Biochemist: The target is a DUF4913 domain-containing protein from Actinomycetaceae: MSEEVDTPGLYYPTVDVFVRDFLVRIYERALPKGRMTWCPQWWKHDEAVYRLQALWLAWEHMRVHDGPLAAAQWLVSYADPIMAVLLDNDGPFKGCSVEGGHRDLRPHPDGELPCEPAAPDIIQPRE

The starting design is a 63-residue minibinder: SELEKKIKKIESFIELVKQVLRDYKKMLKETGDGEYKYFLKTAIRKLKIMIKEAENQVKELKQ

Modelled complex:
Amino acid sequence: MSEEVDTPGLYYPTVDVFVRDFLVRIYERALPKGRMTWCPQWWKHDEAVYRLQALWLAWEHMRVHDGPLAAAQWLVSYADPIMAVLLDNDGPFKGCSVEGGHRDLRPHPDGELPCEPAAPDIIQPRE
Amino acid sequence: SELEKKIKKIESFIELVKQVLRDYKKMLKETGDGEYKYFLKTAIRKLKIMIKEAENQVKELKQ
């Protein structure tokens, strides 16, 4: 059942609704194999969740605060660069496709880049 | 002033993100679907990062 928005100031109540009902409808892409790809289960990719959540919240905030040019500014400044990263065949959706669905090819258990802490002798917090 | 307007805009954004965080936590308690729970836990973790970074930016601007 579709619920009315109970969160003040939000047009879309969650990032997944924003993607489903708005974002994917404004990007008409042929997704040429080897160059661009998309994952239908994008929410299984932590990087996509973070990027699209930031994109959605920027849209919600700018819609209220940034005047009549907000949609153009949002599109050019945030949506197009974020979507270019996500749709890149070597981006976070690598191995996924519309046809084949989600494929978990992450090189690490959490999909995050490994990070070794700096040596204590080089970067020492104050004690 | 321009500084005060910038700070207020960031503080407004922080409040929006905090409201989303509360909403997601409520949805996490209410959903029975395991994949949606996983999504919500991931989203909550990322919102906390976003809030912390924005709060640090406000602190820097107020110095």

Where do they meet?

Structural biologist: Binder helix 1 lies against target Leu10, Trp56, Leu57 and His61, while helix 2 runs past target Asp16, Trp43, Asp46, Tyr50 and Gln53. The structures and the changes in binding are all predictions, and none is a measurement.

Biochemist: Each variant is compared with its parent, the best design so far. What do p.Phe13Ile and p.Tyr36Phe do together?

Structural biologist: The variant is predicted to bind more weakly. In the parent, Phe13 rests on target Leu57 and His61, and Tyr36 hydrogen-bonds to target Asp16. Losing the ring at 13 or the hydroxyl at 36 could matter, but the variant cannot be placed reliably.

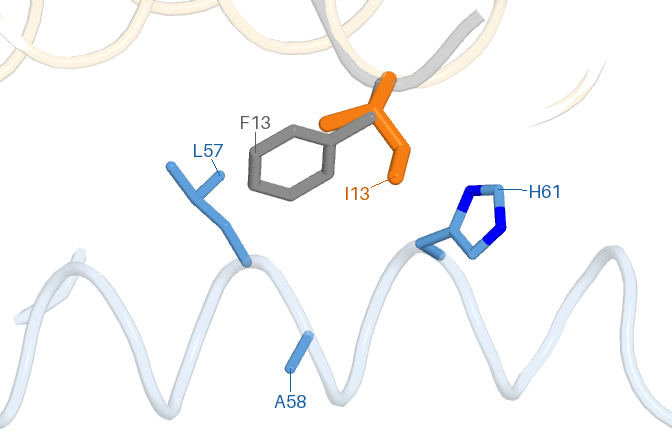
Binder p.Phe13Ile, with the old side chain gray, the new one orange, and target Leu57, Ala58 and His61 blue. Each close-up shows one of several predicted models, with close polar atoms joined by dashes; the text goes by what most predictions agree on, which may be fewer bonds.

Biochemist: And p.Tyr36Arg with p.Leu47His, both in helix 2?

Structural biologist: Predicted affinity falls. The pair replaces the tyrosine bonded to target Asp16 and a leucine lying against target Gln53. With the new arrangement uncertain, neither can be singled out.

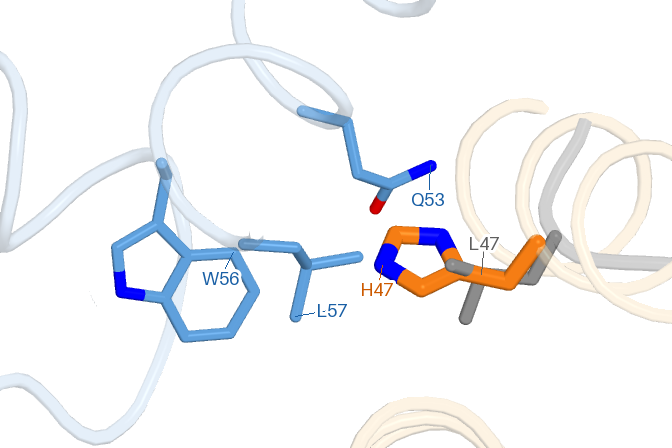
Binder p.Leu47His, overlaid on the parent's pose, with target Gln53, Trp56 and Leu57.

Biochemist: What about p.Gln19Glu in helix 1?

Structural biologist: Predicted affinity is about the same, so the parent stays. Binder Gln19 touches target Thr7. Glutamate adds charge in a similar shape, though its contacts remain unresolved.

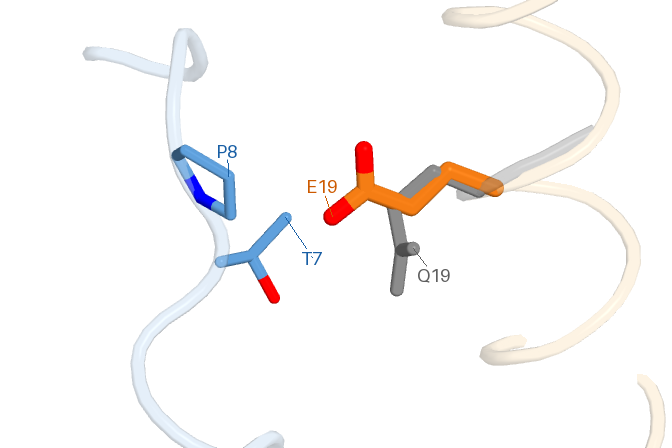
Binder p.Gln19Glu with target Thr7 and Pro8.

Biochemist: How does p.Ala43Arg in helix 2 fare?

Structural biologist: It is computed to be unfavorable. Binder Ala43 hydrogen-bonds through its backbone to target Gln53. A long, charged side chain may be hard to accommodate here, but there is no dependable model of the complex to confirm that.

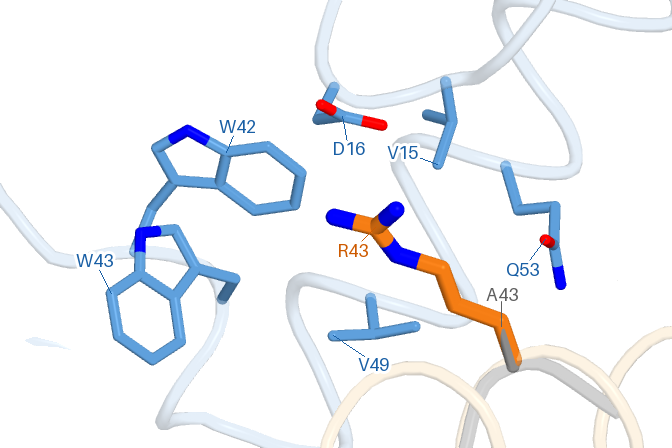
Binder p.Ala43Arg, overlaid on the parent's pose, with target Val15, Trp42, Val49 and Gln53.

Biochemist: And p.Ala43Leu with p.Lys46Asn?

Structural biologist: This variant is predicted to bind far more tightly and becomes the parent. Leu43 keeps the backbone bond and adds packing against target Val15, Val49 and Gln53, plausibly filling hydrophobic space that alanine leaves empty. Asn46 retains lysine's contact with target Tyr50 but leaves target Asp46. Binder Tyr38 now bonds to that aspartate and binder Phe39 reaches target Trp42, although helix 1 loses contact with target Leu57. The gain belongs to the pair.

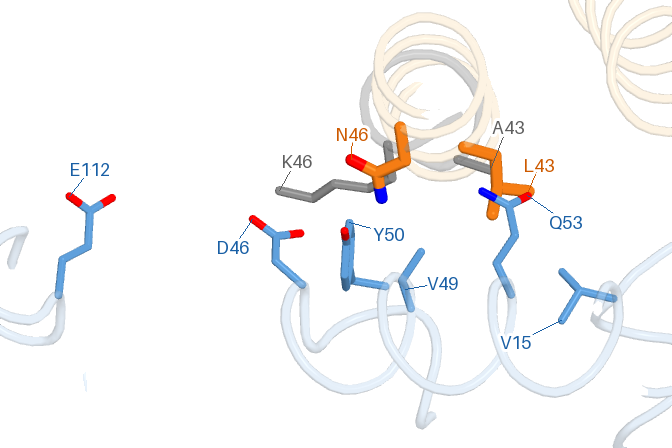
Binder p.Ala43Leu and p.Lys46Asn with target Val15, Asp46, Val49, Tyr50 and Gln53.

Biochemist: What does p.Tyr24Gln do in helix 1?

Structural biologist: Predicted affinity rises, and the substitution is carried forward. Tyrosine packs against target Thr14 and bonds to the backbone of target Val15, whereas glutamine only grazes target Gln53. The benefit may be indirect: binder Asn46 gains a hydrogen bond to target Gln53, binder Met50 meets target Tyr50, and binder Phe13 regains target Leu57.

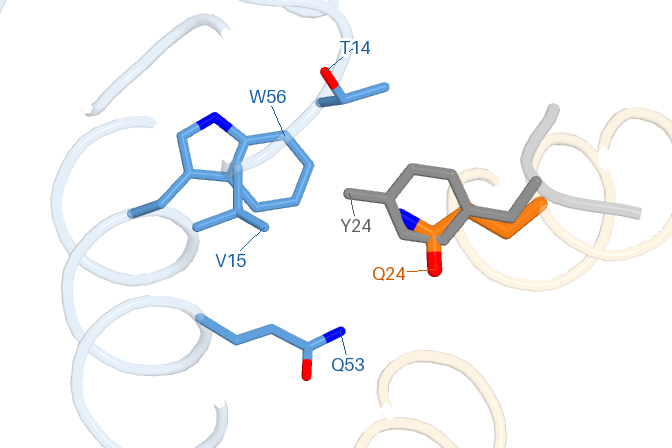
Binder p.Tyr24Gln with target Thr14, Val15, Gln53 and Trp56.

Biochemist: And p.Met50Val in helix 2?

Structural biologist: The modelled interface deteriorates. Methionine spans target Tyr50, Gln53 and Ala54, while valine, apparently too short, makes no lasting contact. The hydrogen bond from binder Asn46 also disappears.

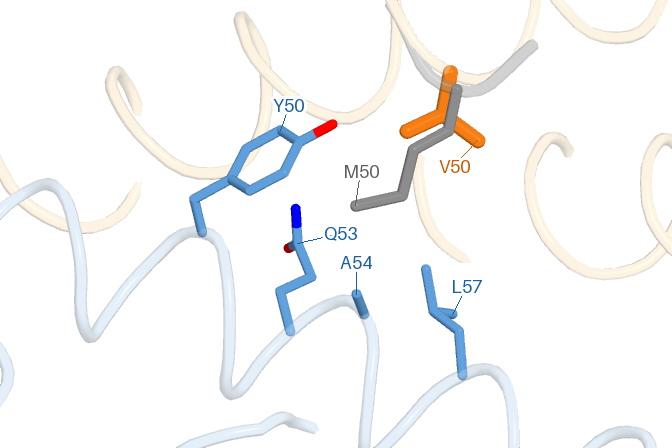
Binder p.Met50Val with target Tyr50, Gln53, Ala54 and Leu57.

Biochemist: What about p.Leu47Val, a turn away?

Structural biologist: Predicted affinity is essentially unchanged, and the parent stays. Both side chains lie against target Gln53, so the smaller one seems sufficient, although binder Met50 loses touch with that glutamine.

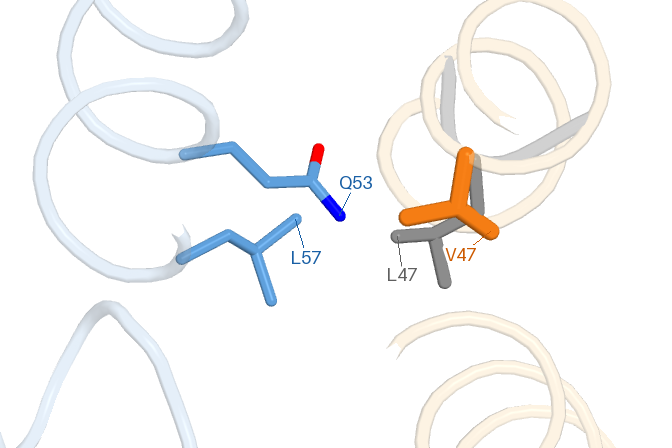
Binder p.Leu47Val with target Gln53 and Leu57.

Biochemist: How does p.Asn46Ile fare?

Structural biologist: Predicted affinity falls sharply. Isoleucine packs against target Val49 and Tyr50 but cannot replace asparagine's hydrogen bond to target Gln53. Binder Met50 also comes away from target Tyr50 and Gln53, which probably adds to the cost.

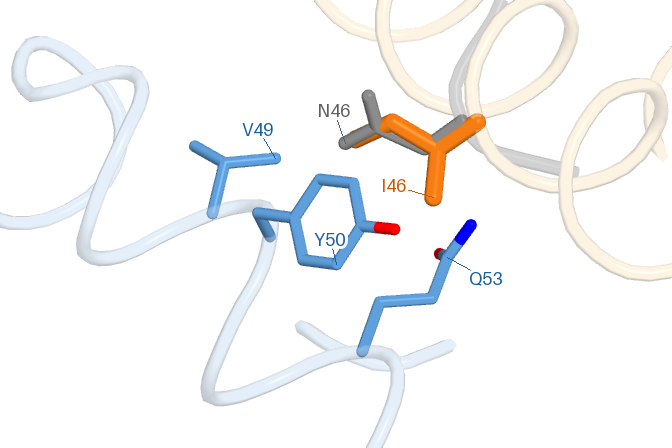
Binder p.Asn46Ile with target Val49, Tyr50 and Gln53.

Biochemist: And next door, p.Arg45Gln?

Structural biologist: It is predicted to bind more weakly. Binder Arg45, salt-bridged to target Asp46 in the starting design, only brushes it in this parent, and glutamine has no stable partner. Charge attraction may still count at a distance. Binder Asn46 also loses its bond to target Gln53.

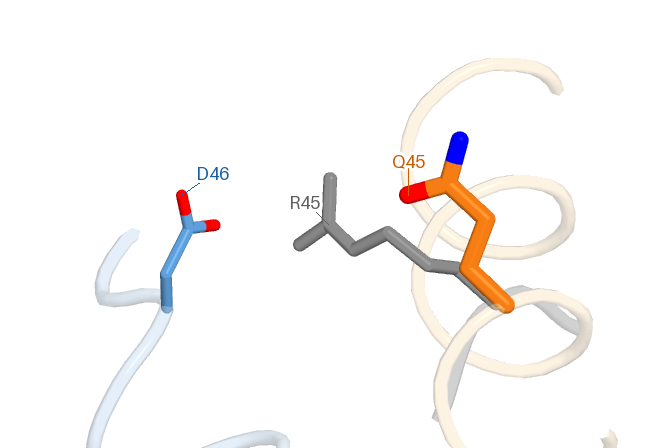
Binder p.Arg45Gln with target Asp46.

Biochemist: What about p.Arg45Val?

Structural biologist: Predicted affinity is much lower. Valine likewise removes the charge and finds no partner, and binder Asn46 and Met50 both lose contacts. Its branched side chain suits helices poorly, which might explain the larger penalty.

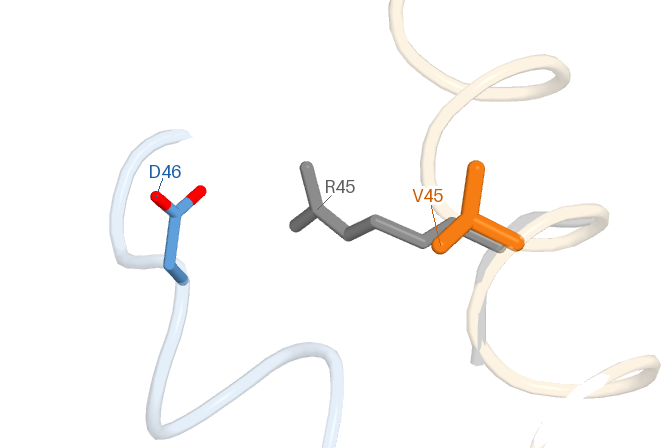
Binder p.Arg45Val with target Asp46.

Biochemist: What does p.Asn46Glu do?

Structural biologist: It is computed to be unfavorable. Glutamate keeps both the packing against target Tyr50 and the bond to target Gln53, so those alone are not enough. Its charge may sit badly near target Asp46, and binder Met27, Phe39 and Met50 lose contact with target Thr14, Asp16 and Tyr50, respectively.

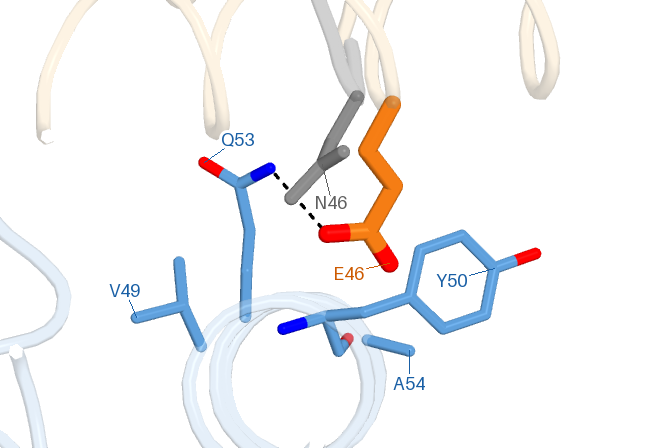
Binder p.Asn46Glu with target Val49, Tyr50, Gln53 and Ala54.

Biochemist: And p.Leu43His with p.Ile49Arg?

Structural biologist: The variant is predicted to bind far more weakly. In the parent, Leu43 sits against target Val15 and Gln53, while Ile49 hardly reaches target Tyr50. A polar ring may suit leucine's niche poorly, but the variant's placement is uncertain and the arginine could contribute.

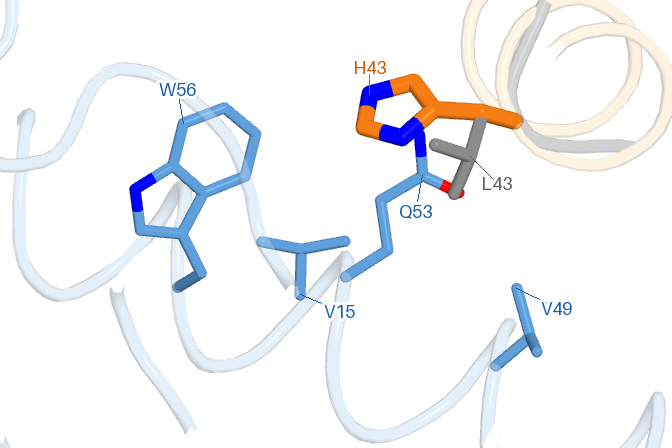
Binder p.Leu43His with target Val15, Val49, Gln53 and Trp56.

Biochemist: How about p.Phe13Ser with p.Phe39Tyr, one in each helix?

Structural biologist: Predicted affinity is lower. Ser13 keeps contact with target His61 and adds a backbone hydrogen bond to it, but loses target Leu57. Tyr39 holds target Trp43 and Val49 while giving up Asp16 and Trp42. Reduced packing at either position could be responsible.

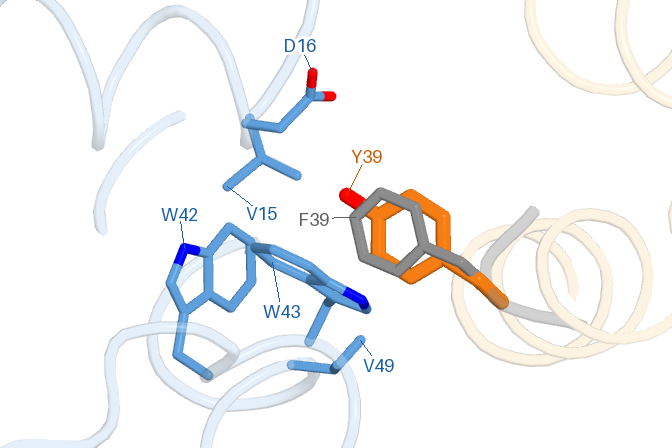
Binder p.Phe39Tyr with target Val15, Asp16, Trp42, Trp43 and Val49.

Biochemist: And p.Ile49Met?

Structural biologist: Predicted affinity holds about level, so the parent is retained. Isoleucine only skims target Tyr50 and methionine makes no persistent contact, suggesting a peripheral position.

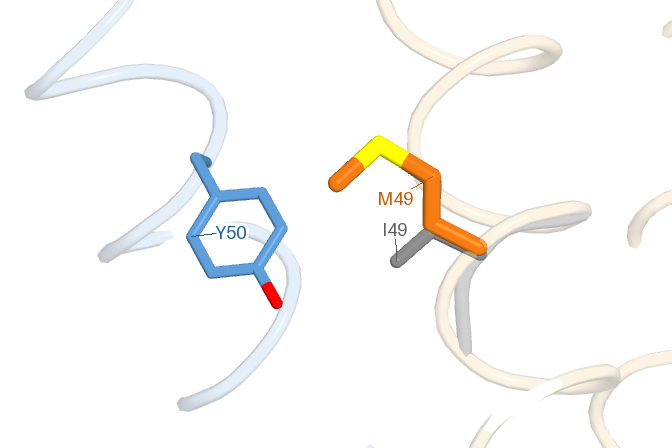
Binder p.Ile49Met with target Tyr50.

Biochemist: What about p.Asn46Tyr?

Structural biologist: The modelled interface deteriorates. Like isoleucine, tyrosine lies against target Val49 and Tyr50 without bonding to Gln53, and binder Met50 again loses target Tyr50 and Gln53. Extra bulk seems a poor trade for those interactions.

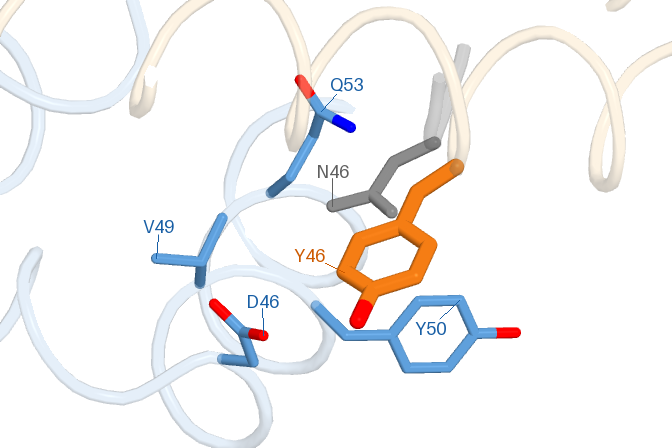
Binder p.Asn46Tyr with target Asp46, Val49, Tyr50 and Gln53.

Biochemist: How do p.Leu16Phe and p.Leu47Met fare together?

Structural biologist: Predicted affinity is higher, making this the parent. In helix 1, Phe16 keeps leucine's contacts with target Leu10, Glu60 and His61 and adds Leu57, while Met47 only lightly touches target Gln53 and Leu57. Binder Val20 also gains target Leu57 and binder Tyr36 bonds to target Asp16, though binder Lys9 and Tyr38 lose hydrogen bonds. Fuller hydrophobic cover of target Leu57 is a plausible reason, but neither substitution appears alone.

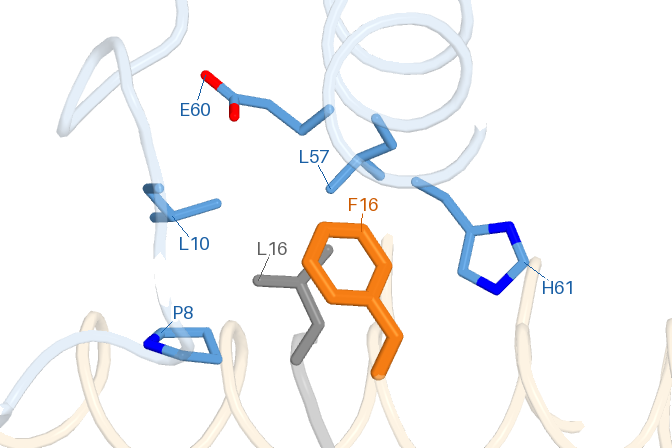
Binder p.Leu16Phe with target Pro8, Leu10, Leu57, Glu60 and His61.

Biochemist: And p.Phe39Ile?

Structural biologist: It is predicted to bind more weakly. The phenylalanine ring reaches target Val15, Asp16, Trp42, Trp43 and Val49, whereas isoleucine keeps only Trp43, presumably lacking the breadth to span this patch. Binder Tyr36 also loses its hold on target Asp16.

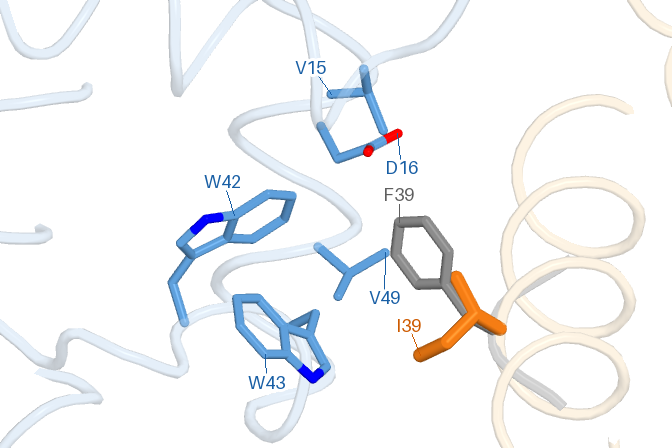
Binder p.Phe39Ile with target Val15, Asp16, Trp42, Trp43 and Val49.

Biochemist: Which design comes out best overall?

Structural biologist: The one carrying p.Leu16Phe, p.Tyr24Gln, p.Ala43Leu, p.Lys46Asn and p.Leu47Met, which is predicted to bind far more tightly than the starting design: SELEKKIKKIESFIEFVKQVLRDQKKMLKETGDGEYKYFLKTLIRNMKIMIKEAENQVKELKQ

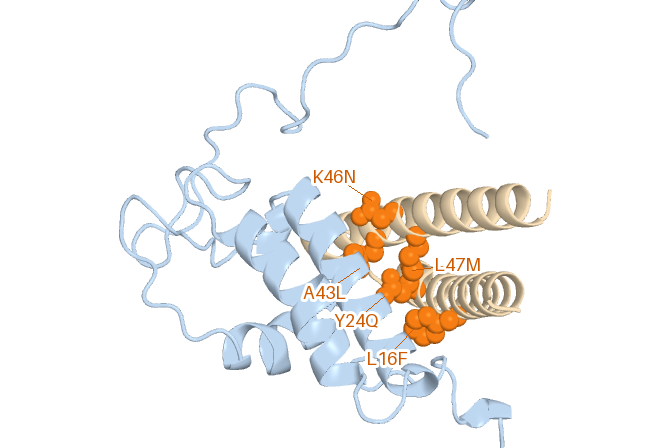
The final complex, with the target pale blue, the binder pale orange and the changed side chains as orange spheres.

Biochemist: So what does this target want from a binder?

Structural biologist: On helix 1, the predictions favor hydrophobic cover of the surface around target Leu10, Leu57 and His61, supplied by binder Phe13, Phe16 and Val20. They also prefer glutamine to tyrosine at 24, despite its scant contact.

On helix 2, they favor phenylalanine at 39 against the target's tryptophans, leucine at 43 beside target Val15, a small neutral amide at 46 bonding to target Gln53, and methionine's reach at 50. Arginine at 45, near target Asp46, is worth keeping. The support for Phe13, Phe16 and Leu43 comes from paired substitutions, so it is less direct. Binder positions 19, 47 and 49 tolerate conservative changes.

The predictions argue against shorter branched side chains at 39 or 50, arginine and probably histidine at 43, removing the charge at 45, and bulky hydrophobic or acidic residues at 46.